Student: How does a binder grip a mostly greasy helical surface with few polar groups to fix its position? That is the problem at this site on the SMODS and SLOG-associating 2TM effector domain-containing protein from Sphingobium yanoikuyae.

The target sequence is: MTDGDFPRLVRDEQRYSDSLSKSHLPAARARYDYLLERRDKIQDQLRIGAMAVNAASLLGVLTALGTNLVSQSKFGVSISDLAYSAACFMLGTILAGAGAVIESWRVPGEAAEQFDRLSREESLRASLDTELNDLNRAQFIDQRDYLHELPPADFGYSLPAAWATTFAYGAWLAGMIMPLWRLSAMIKWLN

The starting 65-residue minibinder is: DDKDEDDEPYSEENKEKIKEFLKLVVKLFKAAFDPGKRGEVIELLAELFKAFIEYLEHLKKKEDE

Structure prediction before any mutation:
């Protein structure tokens, strides 16, 4: 792109801006933004659930360990089995908490990026109504190229936080399966 | 010799430790879902893990007796 094409560049950007404001694109963008917000809320609920089931299970197992219920049991549930379950539930609680921390670090960074994009877009639009000198012309081209080369704004779900939530539920399942399986088998032997 | 008496003091001591652990869990939930408290989540997870390990070590000591 050469400076000799600059008036055409400005005219093309004006037509693009006008087309966006008059099309159905704003309604489609609003729907997209709504769906992203809904996705983030669902992921928060899943994370809350993962922390809740792990922490509640942990408290229950620690209480059972501390009240001598295991030492009096004929059902084959040992302190080692419940300690294993407690470790799994503790790990799940840590993973869910780590997911919350990762998500809280992500939000300010994405907000700053969105503000930078918005500021550049407003500066570019303001330039469309002014006569540009050589300095402003270089700035216009740089900002235009930068904005057009950006990927679509997708402030989506953090992949590390999603994996942390998934592993937190996995830890919960691992902690629940072993004691339940042993209790079920030992109850049959008593009958 | 006094295992029945030790079990009652032992169970009450463990109940108090569990109550303190519950307080940490509640603080962790409040911090995890408040954007202004993210630094506290890391510290609370560390305190919770420490309390967890100390509790298990306490129980192991009593089991070995």
């Amino acid at each position: 792109m050469t400076d000799g094409d600059f008036p055409r560049l400005v005219r093309d950007e004006q037509r693009y801006s006008d087309s966006l404001s008059k099309s159905h694109l704003p309604a489609a963008r609003a729907r997209y933004d709504y769906l992203l917000e809904r996705r983030d809320k669902i992921q928060d609920q899943l994370r809350i659930g993962a922390m809740a089931v792990n922490a509640a299970s942990l408290l229950g197992v620690l209480t059972a360990l501390g009240t001598n219920l295991v030492s009096q049991s004929k059902f084959g549930v040992s302190i080692s089995d419940l300690a294993y379950s407690a470790a799994c539930f503790m790990l799940g609680t840590i993973l869910a908490g780590a997911g919350a921390v990762i998500e809280s670090w992500r939000v300010p960074g994405e907000a700053a990026e969105q503000f930078d994009r918005l500021s550049r877009e407003e500066s570019l639009r303001a330039s469309l109504d002014t006569e540009l000198n050589d300095l402003n012309r270089a700035q216009f081209i740089d900002q235009r190229d930068y904005l057009h080369e950006l990927p679509p704004a997708d402030f989506g779900y953090s992949l590390p936080a999603a994996w942390a939530t998934t592993f937190a539920y996995g830890a919960w399942l691992a902690g629940m399966i072993m004691p339940l399986w042993r209790l079920s088998a030992m109850i049959k032997w008593l009958n | 010799d006094d295992k029945d008496e030790d079990d009652e003091p032992y169970s009450e001591e463990n109940k108090e430790k569990i109550k303190e652990f519950l307080k940490l869990v509640v603080k962790l939930f409040k911090a995890a879902f408040d954007p202004g408290k993210r630094g506290e989540v890391i510290e609370l997870l560390a305190e919770l893990f420490k309390a967890f390990i100390e509790y298990l070590e306490h129980l192991k000591k009593k089991e070995d007796e």

Tutor: It begins by laying two helices against the site. Every structure and outcome here is computed, and none has been tested experimentally. Residues belong to the binder unless I assign them to the target, and each step is compared with the baseline, the best design so far.

Student: What does p.Leu28Tyr + p.Phe33Ala do?

Tutor: It is predicted to be harmful. In the baseline, Leu28 rests on target Met51 and Phe33 on target Ile48, both from the first helix. The variant cannot be placed reliably, so disturbed hydrophobic packing is only a possible explanation.

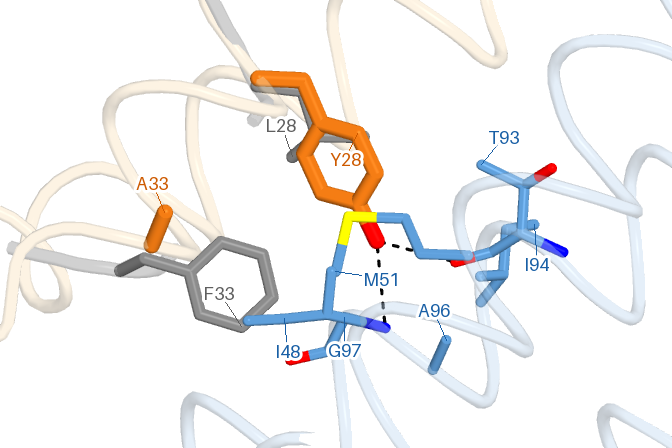
p.Leu28Tyr + p.Phe33Ala near target Ile48 and Met51, with old side chains gray, new ones orange and target residues blue. In every panel, a dashed line is a polar contact in that particular model; a bond that most other predictions lack is treated as absent in the text.

Student: And p.Asp7Ser + p.Arg38His?

Tutor: That is expected to reduce affinity. Asp7 hydrogen-bonds to target Asn68, while Arg38, on the second helix, lies against target Ser104. The replacements' contacts are uncertain, and neither change can be singled out.

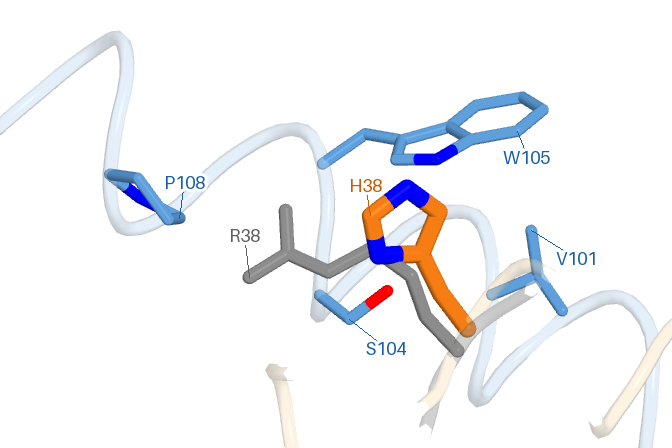
p.Arg38His beside target Val101, Ser104 and Trp105.

Student: How does p.Phe21Ile + p.Arg38Lys fare?

Tutor: It is predicted to be very harmful. Phe21 spans target Leu58, Leu59 and Leu62, which a smaller isoleucine may struggle to cover. However, the contact with target Ser104 could also change with Lys38, and no dependable arrangement emerges.

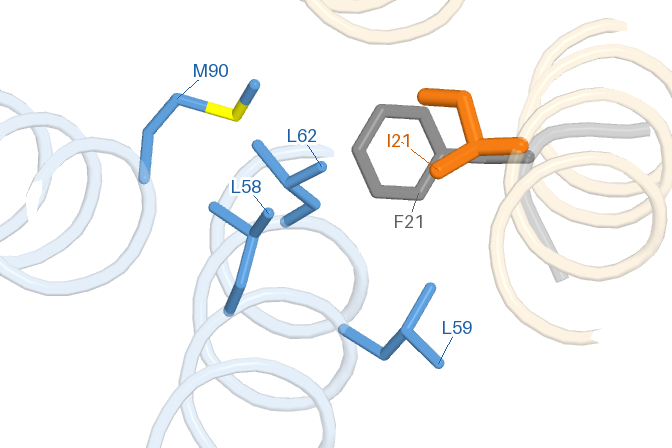
p.Phe21Ile among target Leu58, Leu59 and Leu62.

Student: What about p.Val25Leu + p.Phe29Gln?

Tutor: This step is expected to enhance affinity and becomes the baseline. Val25 only grazes target Ala55, whereas the longer leucine sits against target Ala55 and Leu59, plausibly filling a gap. Gln29 keeps the phenylalanine's contact with target Met51 but gives up target Ala52. Elsewhere, Ile18 gains target Thr63, Phe49 gains target Met90, and Phe21 loses target Leu59.

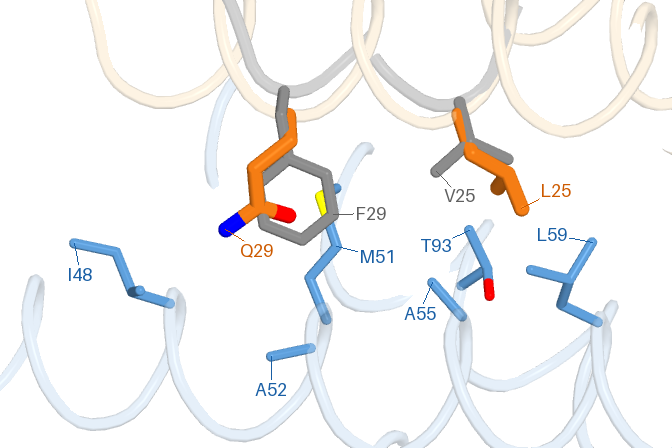
p.Val25Leu + p.Phe29Gln with target Met51, Ala52, Ala55 and Leu59.

Student: What follows from p.Leu28Arg + p.Glu63Gln?

Tutor: A large reduction in affinity is expected. Leu28 covers target Met51, and Glu63 leans on target Ile79. A charge may be costly beside that methionine, though the variant's position is too uncertain to tell.

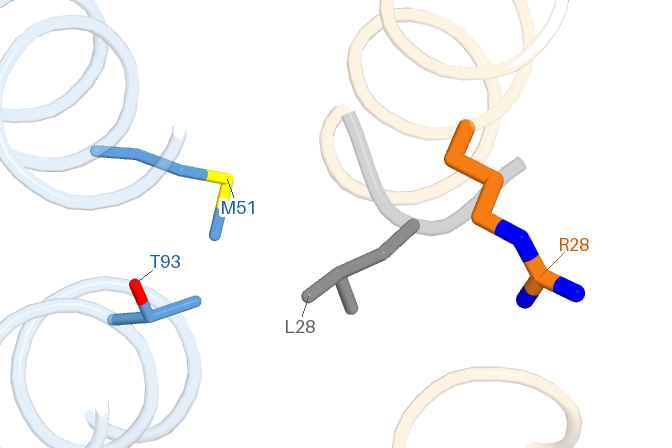
p.Leu28Arg, overlaid on the earlier design's pose, near target Met51 and Thr93.

Student: And p.Leu25Phe + p.Ile42Leu?

Tutor: The pair is predicted to be strongly harmful. Leu25 meets target Ala55 and Leu59, and Ile42 meets target Val101. Both replacements remain hydrophobic, and without a trustworthy complex the contacts do not explain the loss.

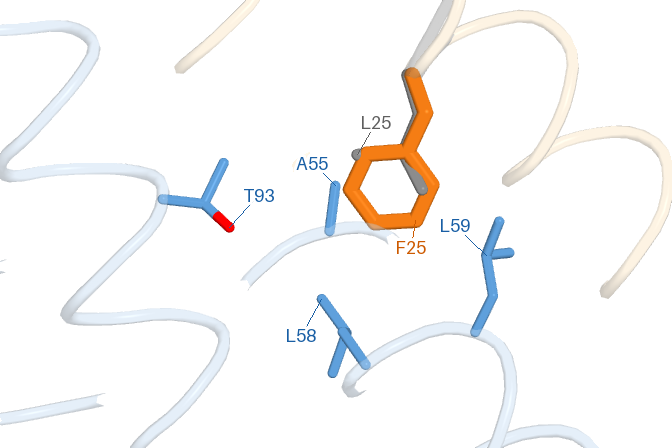
p.Leu25Phe near target Ala55, Leu59 and Thr93.

Student: What happens with p.Asn14Arg + p.Gln29Lys?

Tutor: Affinity is expected to fall sharply. Arg14 preserves the asparagine's packing and hydrogen bond to the backbone of target Gly66, but Lys29 only brushes target Met51. Ile18 also loses target Thr63, and Leu22 loses target Leu59, suggesting that the first helix sits less snugly.

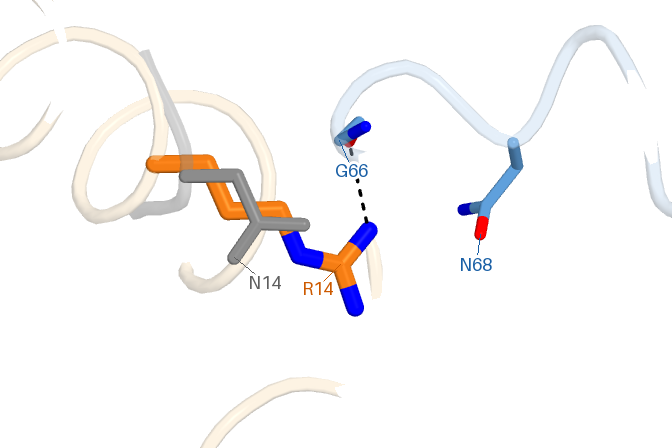
p.Asn14Arg beside target Gly66 and Asn68.

Student: How about p.Leu28Ala + p.Ala32Tyr?

Tutor: It is predicted to be very harmful. Leu28 and Ala32 both touch target Met51. Shrinking one while enlarging the other may spoil their fit around it, although the new contacts cannot be read with confidence.

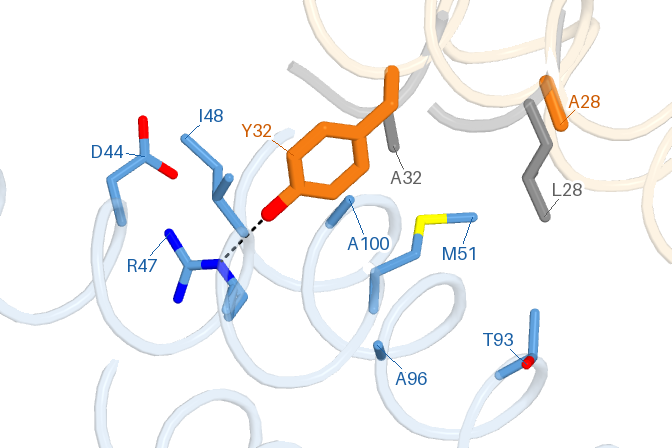
p.Leu28Ala + p.Ala32Tyr around target Arg47, Ile48 and Met51.

Student: And p.Asn14Glu + p.Ala32His?

Tutor: These changes should greatly reduce predicted affinity, and they leave the binding geometry unresolved. Glutamate's side chain cannot donate a hydrogen bond, as Asn14 may do to target Gly66, and histidine might crowd target Met51 where alanine fits.

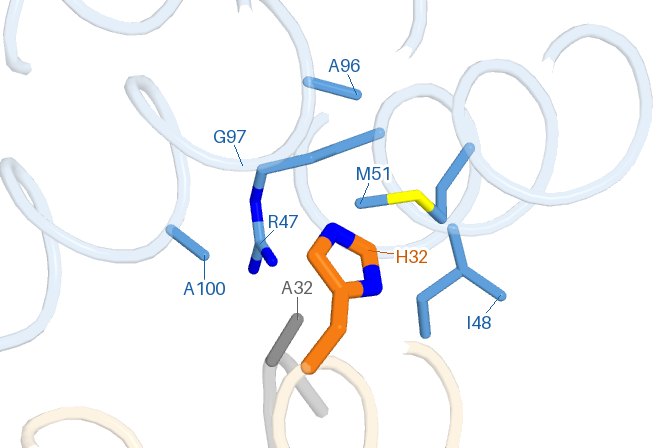
p.Ala32His near target Arg47, Met51 and Ala100.

Student: What does p.Asn14Gln + p.Leu48Lys give?

Tutor: A strongly harmful prediction. Glutamine lengthens the amide that reaches target Gly66, while lysine puts a charge where Leu48 meets target Met90. Either could interfere, but no reliable placement shows how.

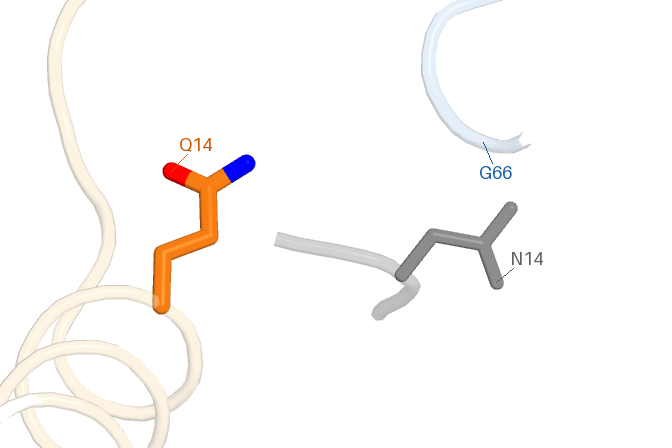
p.Asn14Gln, overlaid on the earlier design's pose, beside target Gly66.

Student: What about p.Ser11Thr + p.Gln29Asn?

Tutor: It is expected to reduce affinity substantially. Ser11 skims target Gly66 and Thr67, and Thr11 skims target Gly66 and Asn68. Asn29, a carbon shorter than glutamine, hardly reaches target Met51. That contact also fades with Lys29, so it may matter, though neither step isolates it.

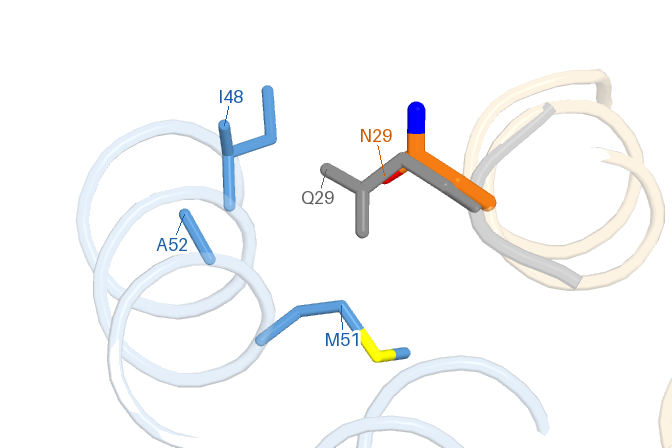
p.Gln29Asn with target Ile48, Met51 and Ala52.

Student: And p.Leu22Ala + p.Leu56Met?

Tutor: This is predicted to be helpful, and both changes carry forward. Ala22 still touches target Leu59 despite its smaller size. Leu56 makes only glancing contact with target Leu62 and Leu65, whereas Met56 settles against target Leu65 and Ala83, probably helped by its longer, flexible chain.

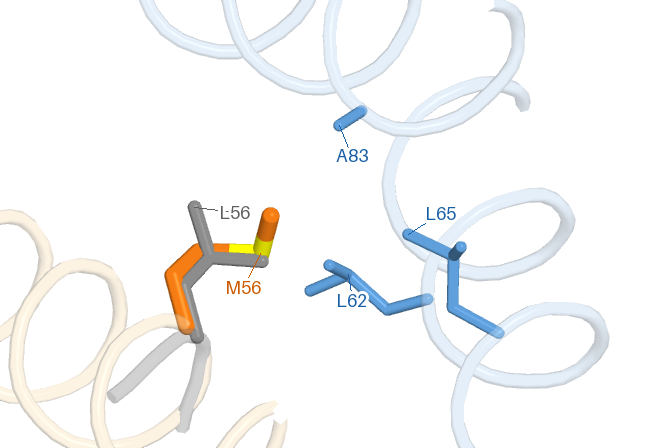
p.Leu56Met among target Leu62, Leu65 and Ala83.

Student: How does p.Leu48Ala + p.Leu59Lys fare?

Tutor: A steep drop in affinity is expected. The binder's Leu48 and Leu59 cover target Met90 and Leu65, respectively. Trimming one and charging the other plausibly weakens the second helix's hydrophobic face, though the variant has no well-defined position.

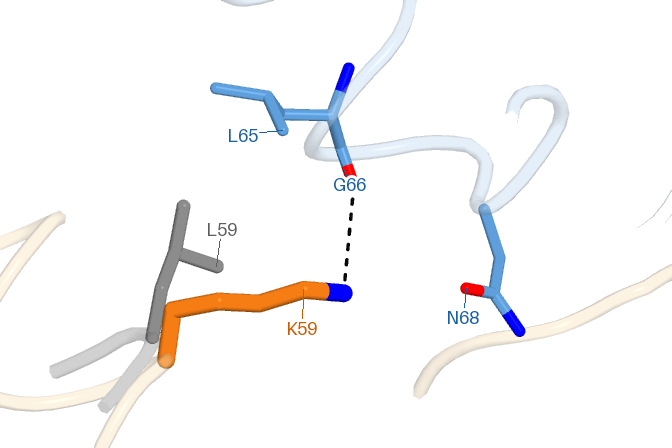
The binder's p.Leu59Lys near target Leu65, Gly66 and Asn68.

Student: What happens with p.Ala32Asn + p.Arg38His?

Tutor: The pair is expected to enhance affinity, giving a new baseline. Asn32 retains alanine's contact with target Met51, lies against target Arg47, and hydrogen-bonds to that arginine through both backbone and side chain. His38 keeps target Ser104 and adds target Ala100. Arg38 sits near the like charge of target Arg47, so a mostly neutral histidine may ease repulsion. His38 also appears in the unfavorable pairing with Ser7, so partner changes or background seem to matter.

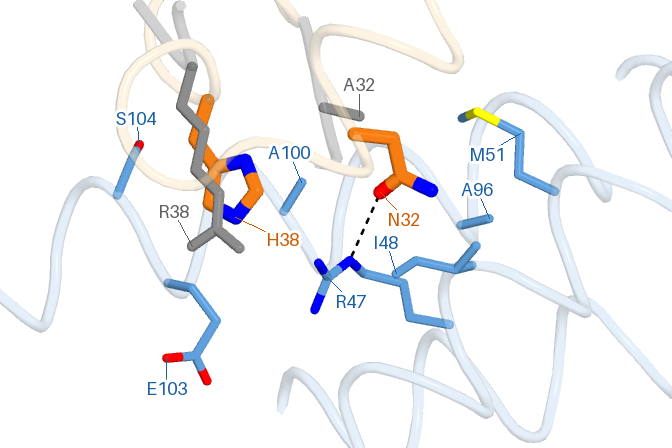
p.Ala32Asn + p.Arg38His with target Arg47, Met51, Ala100 and Ser104.

Student: And p.Phe33Ala + p.Ala46Gly?

Tutor: It is predicted to be harmless but brings no gain, so the baseline stays. Ala33 still reaches target Ile48, suggesting that the ring is dispensable here. Position 46 has no consistent target contact with either residue.

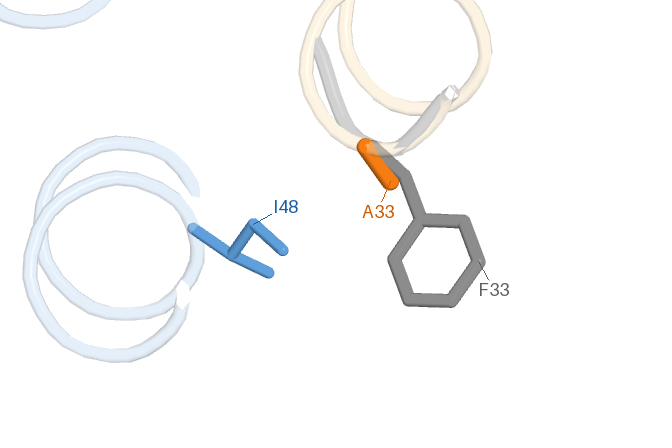
p.Phe33Ala beside target Ile48.

Student: What about p.Leu25Tyr + p.Ile42Leu?

Tutor: Expected affinity is about the same, and neither change is kept. Tyr25 trades target Leu59 for target Met51 and Thr93, stays against target Ala55, and hydrogen-bonds to that alanine's backbone and to target Thr93. Leu42 nearly loses target Val101. Meanwhile, Phe21, Val41 and Leu45 gain target Leu59, Ala100 and Thr93, respectively. The hydroxyl may explain why tyrosine fares better than phenylalanine alongside Leu42, although the baselines differ.

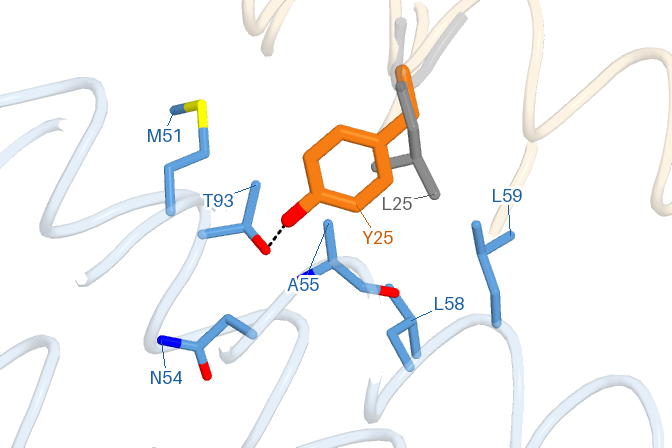
p.Leu25Tyr among target Met51, Ala55, Leu59 and Thr93.

Student: What does p.Val41Met + p.Phe49Ile do?

Tutor: The prediction is neutral, leaving the baseline in place. Met41 keeps target Gly97 and Val101 and adds target Met51, while position 49 switches from target Met90 to target Ile94. Asn32 gains a hydrogen bond to the backbone of target Arg47. Extra contacts need not raise predicted affinity.

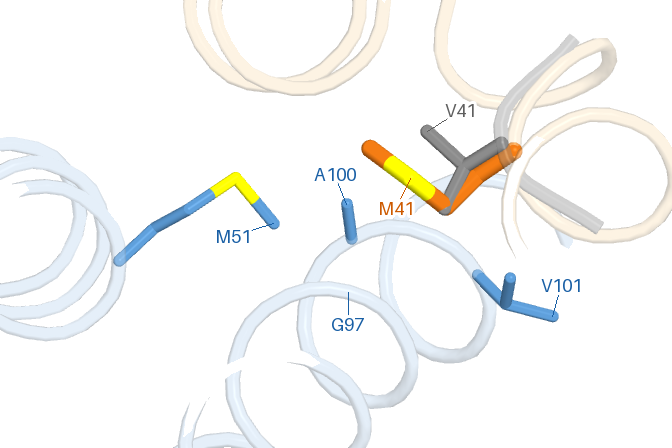
p.Val41Met near target Met51, Gly97 and Val101.

Student: And p.Asp7Lys + p.Phe49Ile?

Tutor: This step is predicted to be harmless, and the baseline is retained. Asp7 now scarcely meets target Asn68, and Lys7 has no lasting contact. Ile49 keeps target Met90 and adds target Ile94, so an aliphatic side chain seems adequate there.

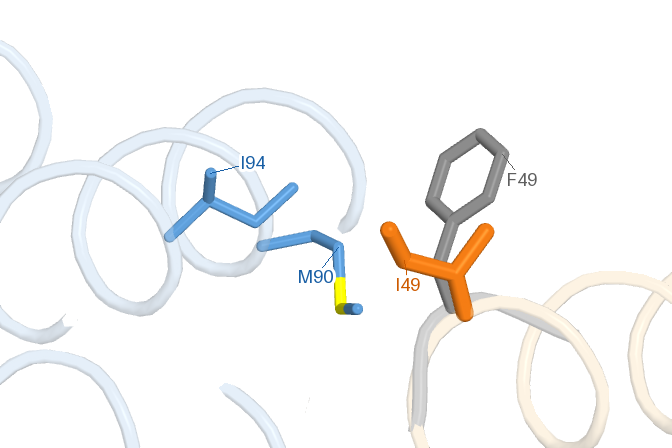
p.Phe49Ile against target Met90 and Ile94.

Student: Which design is best overall?

Tutor: The one carrying p.Leu22Ala + p.Val25Leu + p.Phe29Gln + p.Ala32Asn + p.Arg38His + p.Leu56Met. It is predicted to be far better than the start, with a confidently modelled interface.

Its sequence is: DDKDEDDEPYSEENKEKIKEFAKLLVKLQKANFDPGKHGEVIELLAELFKAFIEYMEHLKKKEDE

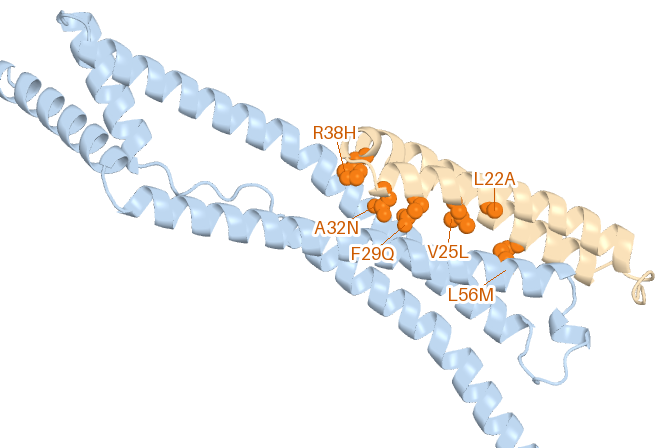
The final complex, with the target pale blue, the binder pale orange and side chains that differ from the start as orange spheres.

Student: So what does this target want from a binder?

Tutor: The predictions favor a broad hydrophobic face. On the first helix, Phe21 covers target Leu58 and Leu62, Leu25 reaches target Ala55 and Leu59, and Leu28 meets target Met51. On the second, Val41, Ile42 and Leu45 line the target from Ile94 to Val101. Leu48, Phe49 and Phe52 gather around target Met90, while Met56 and Leu59 meet target Leu65.

They also favor neutral polar groups at the ends. Asn14 and Tyr55 hydrogen-bond to the backbone around target Gly66, Gln29 to the backbone of target Ile48, and Asn32 to target Arg47, with His38 nearby. Positions 22 and 33 can accept alanine, 25 tyrosine, 41 methionine and 49 isoleucine.

The predictions argue against charging or trimming the leucines at 28 and 48, charging 59, shrinking Phe21, putting rings at 32, replacing Asn14, or using lysine or asparagine at 29. Because the changes come in pairs, each warning about a single position remains an inference.